Fitting a helical minibinder to an ArsR family regulator

A surface made of valines and leucines offers a binder plenty to bury, but few directional bonds to fix its position. This site on a DNA-binding transcriptional regulator of the ArsR family, from Planctomycetia, posed that problem: nonpolar helical faces, bordered by charged side chains. All structures and binding effects described here were predicted by computer, and none was measured in a laboratory.

Target sequence: MPPTSSKASAAPKAPKASSKASPPPRPSAEIRRVADLLKQVSDPTRLQVLMLLSENERNVSELCTELGTQSQPAVSHHLSLLRHGRLIEPRRSGKHNFYGLTEAGRELAAVVHTVIG

Starting minibinder, 83 residues: SVSEQIADVLERMFEKFAELMQKAEDGADPEDVIAALKRSMMGFAKELGAIYKSTDDPKEKRAAVDAGVVVYLYMEPQVEKLR

Computed backbone of the complex, before any changes:
Amino acid sequence: MPPTSSKASAAPKAPKASSKASPPPRPSAEIRRVADLLKQVSDPTRLQVLMLLSENERNVSELCTELGTQSQPAVSHHLSLLRHGRLIEPRRSGKHNFYGLTEAGRELAAVVHTVIG
Amino acid sequence: SVSEQIADVLERMFEKFAELMQKAEDGADPEDVIAALKRSMMGFAKELGAIYKSTDDPKEKRAAVDAGVVVYLYMEPQVEKLR
């Protein structure tokens, strides 16, 4: 997927030179990386999971109950994507894994809370 | 328009983060630059919040939220480079 014309800015170039230089351009590789990471959190259900976990740790069963419309395998898939993105981490408690936010997850949740207000 | 306001926030974010990373290359303390990146991110999030509140269109509200996520996702690798 090429970048859209609306956000493809002029002449970006991002070589890491050893000497000082003019401000680096916005590199297309960084934009692609951001777009790929956005896919991990842009799903409305996955964002809801993140926001629920910002309130309290929860296990899969609790998340399924609170989301209401998602199967347990679907919720587990969302959790694995968030975990791969390092936004959540499991904590074993008894026979269940409870999930909470990492420092990165808390920072992202704070941004979302600030936007929604 | 709301989409133009969001685009303006993101353009200023790109410019601000590039400026801050240049300061680190010029010898500024990495911890100070990290703090400035995070403060700037939260400032941009507040601007997006004002845009979010300015519209009743659900698509425009969602675009403001998505832009906030982009701000975070663009900032995070910059912070990692400084660590």
């Amino acid at each position: 997927m090429p970048p859209t014309s609306s956000k493809a800015s002029a002449a970006p170039k991002a070589p890491k030179a050893s000497s000082k230089a003019s401000p680096p351009p916005r590199p297309s590789a960084e934009i692609r990386r951001v777009a790929d990471l956005l896919k991990q959190v842009s799903d409305p259900t996955r964002l809801q999971v993140l926001m629920l976990l910002s309130e309290n740790e929860r296990n899969v069963s609790e998340l399924c109950t609170e989301l209401g419309t998602q199967s347990q395998p679907a919720v587990s898939h969302h959790l694995s994507l968030l975990r791969h993105g390092r936004l959540i981490e499991p904590r074993r408690s008894g026979k269940h894994n409870f999930y909470g936010l990492t420092e990165a997850g808390r920072e992202l949740a704070a941004v979302v809370h600030t936007v929604i207000g | 328009s709301v989409s133009e306001q969001i685009a303006d926030v993101l353009e200023r974010m790109f410019e601000k983060f590039a400026e801050l990373m240049q300061k680190a290359e010029d010898g500024a303390d990495p911890e100070d630059v990290i703090a400035a990146l995070k403060r700037s991110m939260m400032g941009f999030a507040k601007e997006l919040g004002a845009i979010y509140k300015s519209t009743d269109d659900p698509k425009e509200k969602r675009a403001a939220v998505d832009a906030g996520v982009v701000v975070y996702l663009y900032m995070e690798p910059q912070v990692e480079k400084l660590r």

The binder's second helix lay along target Glu107 to Ile116, while its third also reached across to target Glu30 to Ser42. Each step made several replacements in the working design, the best so far, and was compared with it. Replacements were discarded unless they improved the ranking.

The first step was Q5K/R62E. Binder Gln5 had no steady contact, while Arg62, on the third helix, hydrogen-bonded to the backbone of target Ser42. Predicted binding was essentially unchanged. Neither new residue held on to the target and the binder shifted, suggesting that this hydrogen bond was dispensable in the starting design.

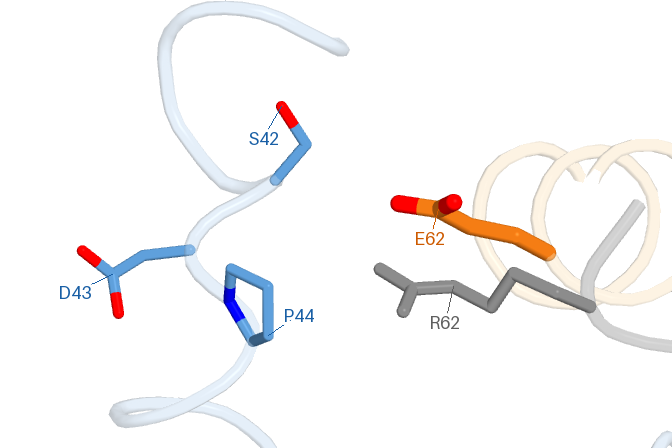
R62E, with the old side chain in gray, the new one in orange, and target Ser42, Asp43 and Pro44 in blue. Dashes in these pictures mark polar contacts in a single prediction; the text counts only contacts that most of the models share.

In K46M/G68S, binder Lys46 had rested against target Thr114, and Gly68 had grazed target Val111 and Val115. The pair ranked worse. Met46 kept the lysine's contact and Ser68 also brushed target Val112, but the binder moved, separating its Met42 and Leu48 from target Ala110 and Val115. There may have been little room for a side chain at the glycine.

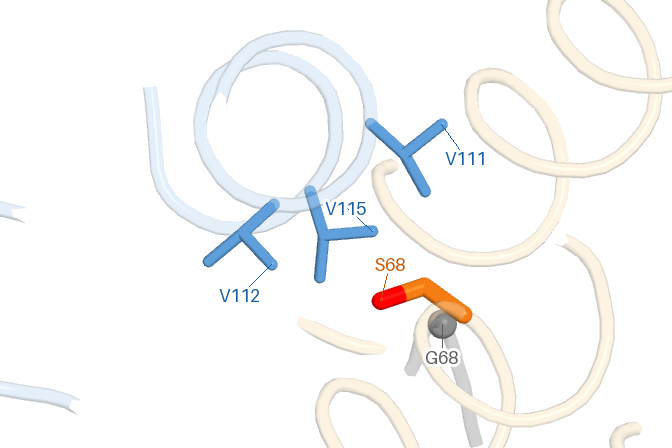
G68S beside target Val111, Val112 and Val115.

M41F/Y72V changed binder Met41, which touched target Val111, and Tyr72, which lay against target Ala104, Glu107 and Leu108 and hydrogen-bonded to the alanine's backbone. Predicted affinity fell sharply, and the binder could not be placed reliably. Valine may have left the ring's space empty, or phenylalanine may have fitted less easily than flexible methionine.

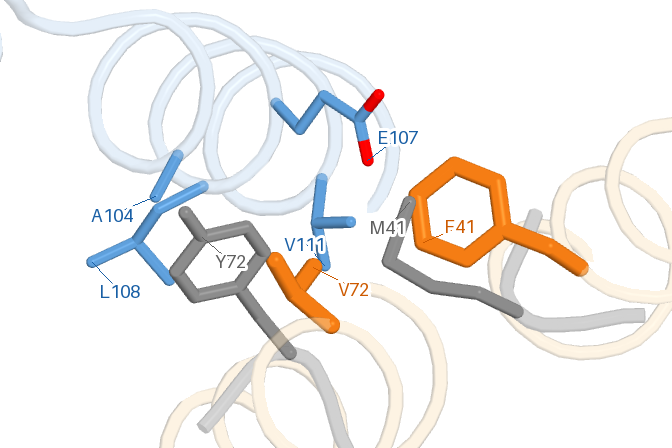
Y72V and M41F with target Ala104, Glu107, Leu108 and Val111.

Next came F14Y/P77I. Binder Phe14, on the first helix, leaned on target Arg26, and Pro77, on the third, only just reached target Arg33. The result was a large predicted gain, and this became the working design. Tyr14 made no steady contact, but Ile77 settled against target Glu30 and Arg33. Binder Asp66 gained a hydrogen bond to target Ser42 and binder Glu80 a salt bridge to target Arg33, although binder Glu76 now sat near the like-charged target Glu107. Removing proline plausibly steadied the helix while adding packing, but neither replacement was tested alone.

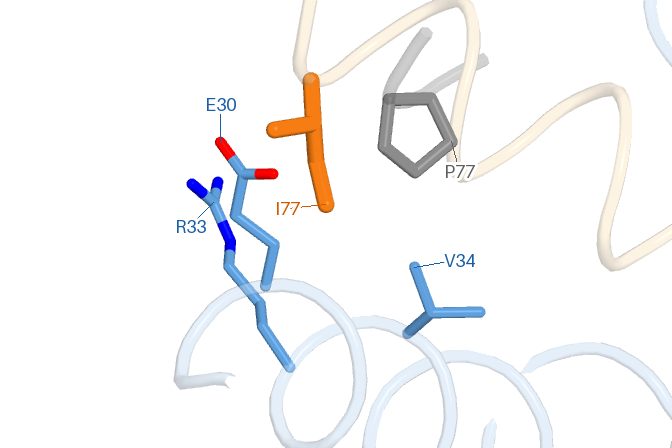
P77I near target Glu30, Arg33 and Val34.

K46E/Y72W revisited binder Lys46, on target Thr114, and Tyr72, bonded to the backbone of target Ala104. Predicted binding was reduced. Glu46 kept its neighbor, while Trp72 lost the bond and reached target Leu37 and Leu87. Binder Val69 came away from target Leu38 and Leu108, so the larger ring may have made its contacts at the expense of nearby packing.

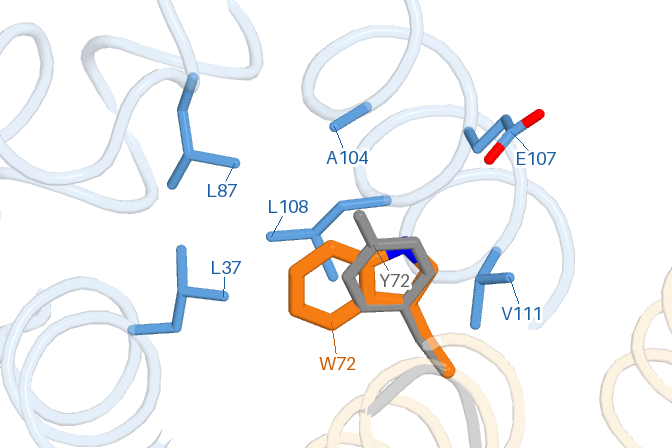
Y72W among target Leu37, Leu87, Glu107 and Leu108, with the old binder laid onto the new pose.

M42Y/I77D/Q78H altered binder Met42, on target Ala110 and Val111, Ile77, on target Glu30 and Arg33, and Gln78, which skimmed that glutamate. It ranked far worse. Tyr42 kept the same partners, His78 had none, and Asp77 formed a salt bridge with target Arg33. Aspartate favors helices poorly and also lay against the negative target Glu30, which may have outweighed the bridge.

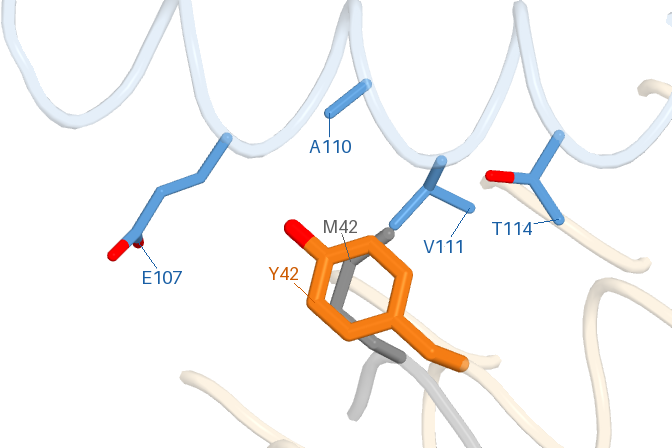
M42Y beside target Ala110, Val111 and Thr114.

Before R62V/E76K/I77V, binder Arg62 bonded to target Ser42, Glu76 sat near target Glu107, and Ile77 spanned target Glu30 and Arg33. The step was predicted to diminish binding. Val62 lost contact, Lys76 merely brushed target Ala104, and Val77 kept only target Glu30. Relieving the charge repulsion apparently did not make up for the lost contacts.

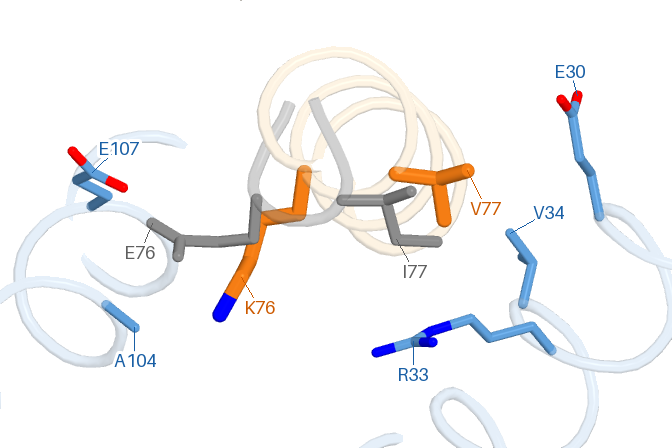
I77V and E76K with target Glu30, Arg33, Ala104 and Glu107.

K38H/D66R replaced binder Lys38, salt-bridged to target Glu107, and Asp66, hydrogen-bonded to target Ser42. A large predicted loss followed, with no dependable model of the complex. Histidine, shorter and mostly neutral, would be a poor substitute in the salt bridge, and arginine may have been too long for the aspartate's place.

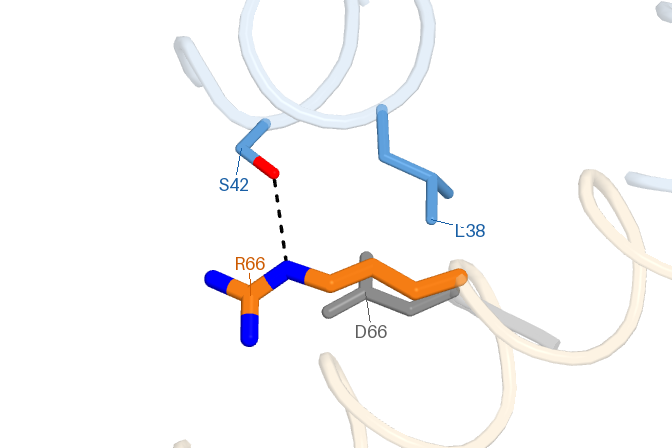
D66R near target Leu38 and Ser42.

R62E/I77P exchanged the binder arginine on target Ser42 and the isoleucine on target Glu30 and Arg33. Predicted affinity fell steeply. The new residues made only glancing contacts, and binder Tyr72 lost its bond to target Ala104. Since R62E had been tolerated earlier, the returning proline, which cannot donate a helical hydrogen bond, was the likelier cause.

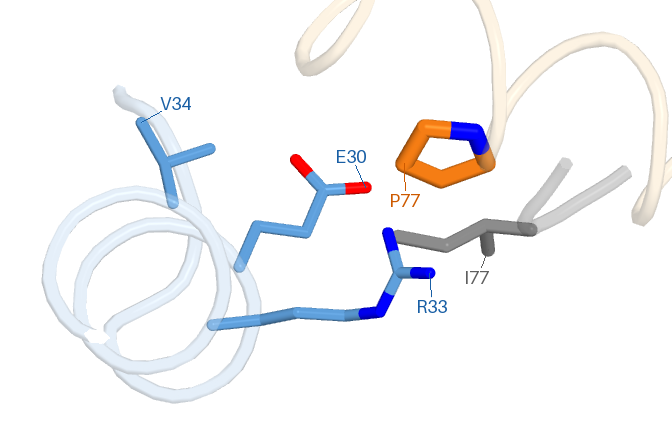
I77P beside target Glu30, Arg33 and Val34.

A45Y/V70A/I77E involved binder Ala45, against target Val111 and Thr114, Val70, against target Val34 and Leu38, and Ile77, against target Glu30 and Arg33. This design ranked far worse and had no trustworthy placement. Tyrosine could have crowded a close approach while alanine and glutamate removed nonpolar surface, but the effects could not be separated.

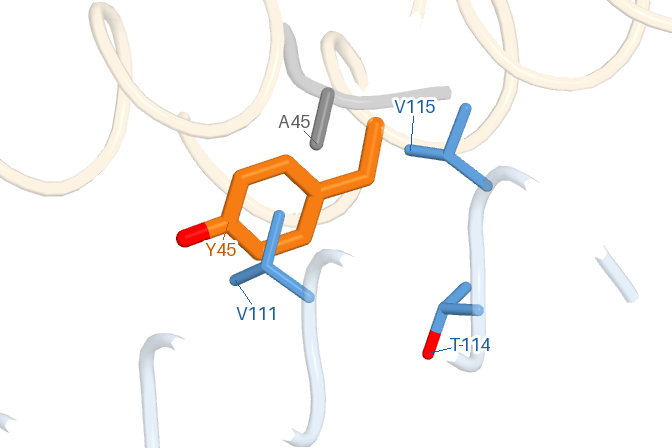
A45Y with target Val111, Thr114 and Val115.

In E11D/V65L/Y72W, binder Glu11 had paired with target Lys16, Val65 had touched target Ile116, and Tyr72 had lain on target Glu107 and Leu108. The outcome was a predicted loss. Asp11 dropped the salt bridge, Leu65 added target Val112 and Val115, and Trp72 added target Leu87 while keeping the backbone bond. Yet binder Leu48 and Val70 lost target Val115 and Val34, again suggesting that added bulk displaced existing packing.

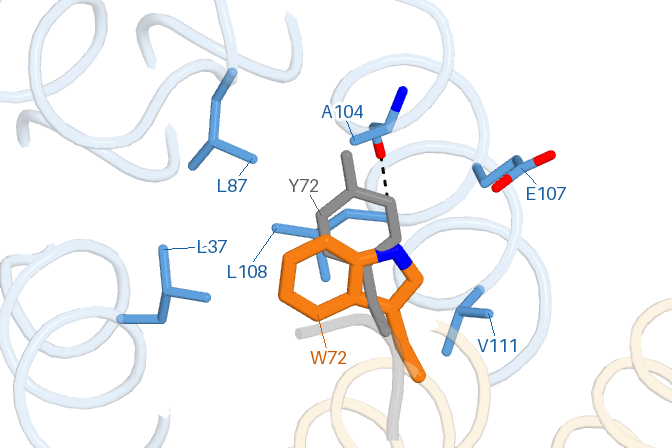
Y72W among target Leu87, Ala104, Glu107 and Leu108.

K46L/R62E/D66R changed binder Lys46, on target Thr114, along with Arg62 and Asp66, both bonded to target Ser42. Predicted binding was greatly reduced. Leu46 held its contact, but both hydrogen bonds vanished, and Arg66 only skimmed target Leu38 and Ser42. A long, charged side chain probably suited this largely nonpolar spot poorly.

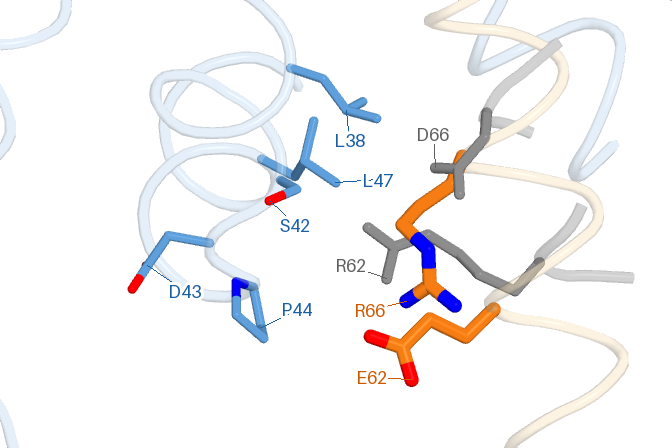
D66R and R62E near target Leu38, Ser42 and Asp43.

R62I/D66L/L73W replaced the same partners of target Ser42, plus binder Leu73, which nestled among target Val34, Leu37 and Leu38. It ranked far worse, and no convincing complex emerged. Tryptophan may have overfilled the leucine's space, though the loss of polar side chains could also have mattered.

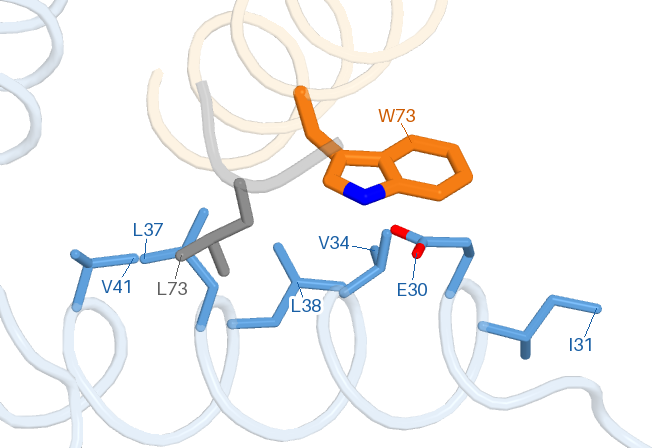
L73W with target Val34, Leu37, Leu38 and Val41.

With K46R/I77E, the old binder residues were Lys46, on target Thr114, and Ile77, on target Glu30 and Arg33. The predicted loss was large. Arg46 kept its contact and Glu77 formed a salt bridge with target Arg33, but binder Glu80 lost its own. The new acid seemed to trade one bridge for another while giving up packing on target Glu30.

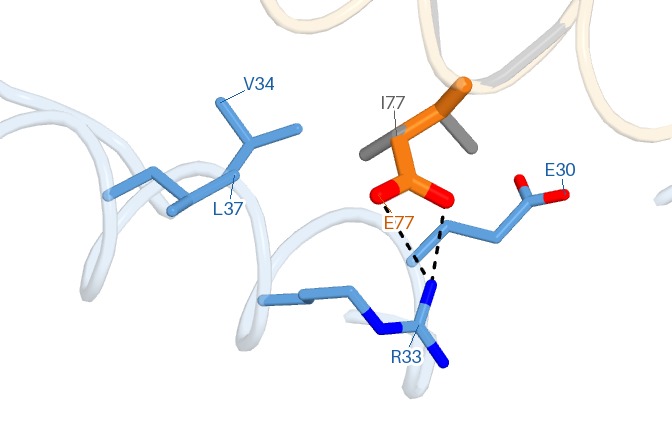
I77E near target Glu30, Arg33 and Val34, with the old binder laid onto the new pose.

E11M/R62L/I77L altered binder Glu11, paired with target Lys16, Arg62, bonded to target Ser42, and Ile77, on target Glu30 and Arg33. Predicted affinity fell. Leu77 retained the isoleucine's partners, whereas Met11 and Leu62 had no steady contact. The lost polar links, or looser packing of the second helix on target Glu107 and Val111, may have been responsible.

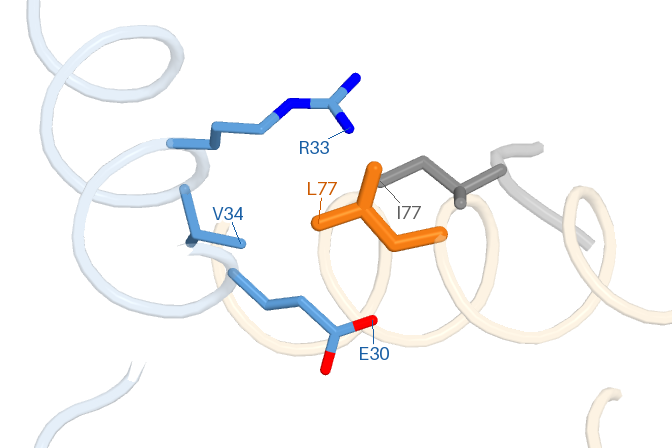
I77L beside target Glu30, Arg33 and Val34.

V69I/Y72F/M75Q lay entirely in the third helix. Binder Val69 touched target Leu38, Val41 and Leu108, Tyr72 bonded to target Ala104, and Met75 grazed target Glu107. Predicted binding was improved, making this the working design. Ile69 extended to target Ser42 and Leu47, Phe72 fitted against target Leu87, Ala104, Glu107 and Leu108, and Gln75 remained peripheral. Fuller nonpolar packing probably outweighed the hydrogen bonds lost from binder positions 66 and 72.

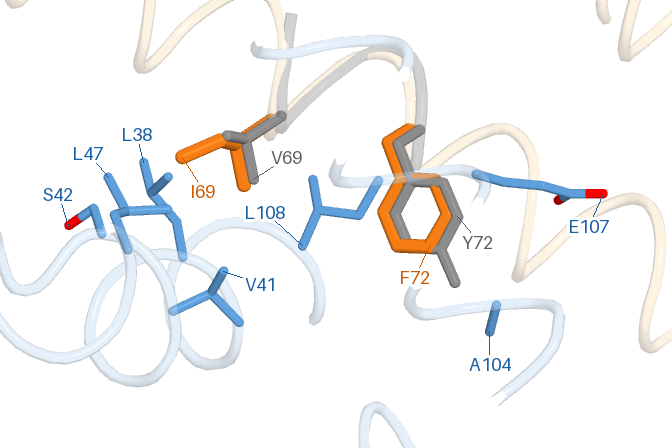
V69I and Y72F with target Leu38, Val41, Leu47, Ala104 and Leu108.

A45Q/L48F/E76D changed binder Ala45, on target Val111 and Thr114, Leu48, on target Val115, and Glu76, near target Glu107. It was predicted to diminish binding greatly. Gln45 and Phe48 kept those partners and Asp76 lost contact, but the binder shifted, lifting its Met42 off target Ala110 and Val111. The larger side chains may have wedged the helices apart.

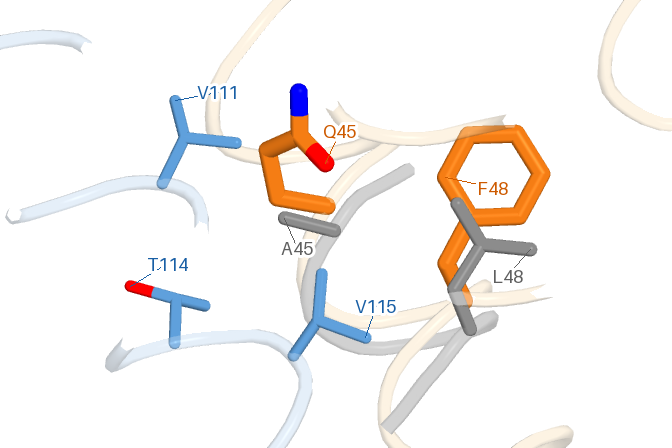
A45Q and L48F beside target Val111, Thr114 and Val115.

In A64Y/F72I, binder Ala64 had scarcely reached target Val115, while Phe72 had contacted target Leu87, Ala104, Glu107 and Leu108. The pair ranked far worse, and its position on the target was uncertain. Like valine earlier, isoleucine may have been unable to stand in for a flat ring, although the added tyrosine could also have clashed.

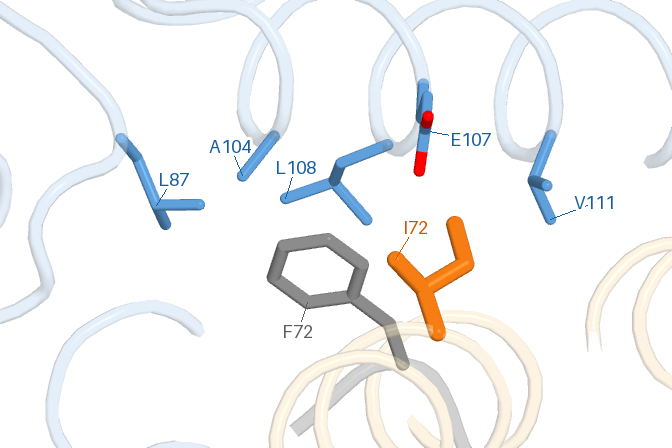
F72I among target Leu87, Ala104, Glu107 and Leu108.

A45M/E76D/Q78M replaced binder Ala45, against target Val111 and Thr114, Glu76, near target Glu107, and Gln78, at the edge of target Glu30. Predicted affinity fell a long way, leaving no reliable contacts to inspect. Crowding at binder position 45 would fit all the larger residues tried there, though each came with other replacements.

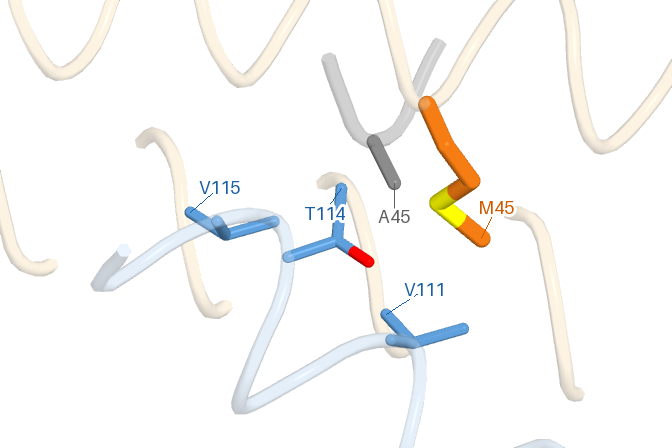
A45M with target Val111, Thr114 and Val115.

The best design overall carried F14Y/V69I/Y72F/M75Q/P77I and ranked far better than the start. Its interface was confidently modelled, with binder Tyr14 now resting on target Pro27.

Final sequence: SVSEQIADVLERMYEKFAELMQKAEDGADPEDVIAALKRSMMGFAKELGAIYKSTDDPKEKRAAVDAGIVVFLYQEIQVEKLR

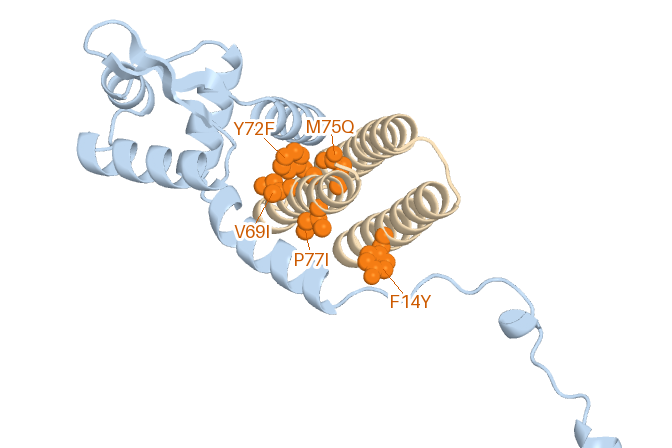
The final complex, with the target in pale blue, the binder in pale orange, and side chains that differ from the start as orange spheres.

For this target, the predictions favored a closely fitted nonpolar face on the binder's third helix: Ile69, Val70 and Leu73 around target Leu38, a single aromatic ring at position 72 beside target Leu108, and Ile77 across target Glu30 and Arg33. On the second helix they favored a small Ala45, with Met41, Met42, Leu48 and Tyr52 covering target Ala110 to Ile116. Polar partners lined the border, where binder Lys38 met target Glu107, binder Glu80 met target Arg33, and binder Tyr74 and Lys81 met target Glu30.

Because replacements came in groups, the cautions for individual positions are inferences. The predictions disfavored extra bulk at binder positions 45 and 73, tryptophan or a branched aliphatic residue at 72, arginine at 66, and proline or an acid at 77. Added contacts, even salt bridges, tended not to pay when existing packing was lost.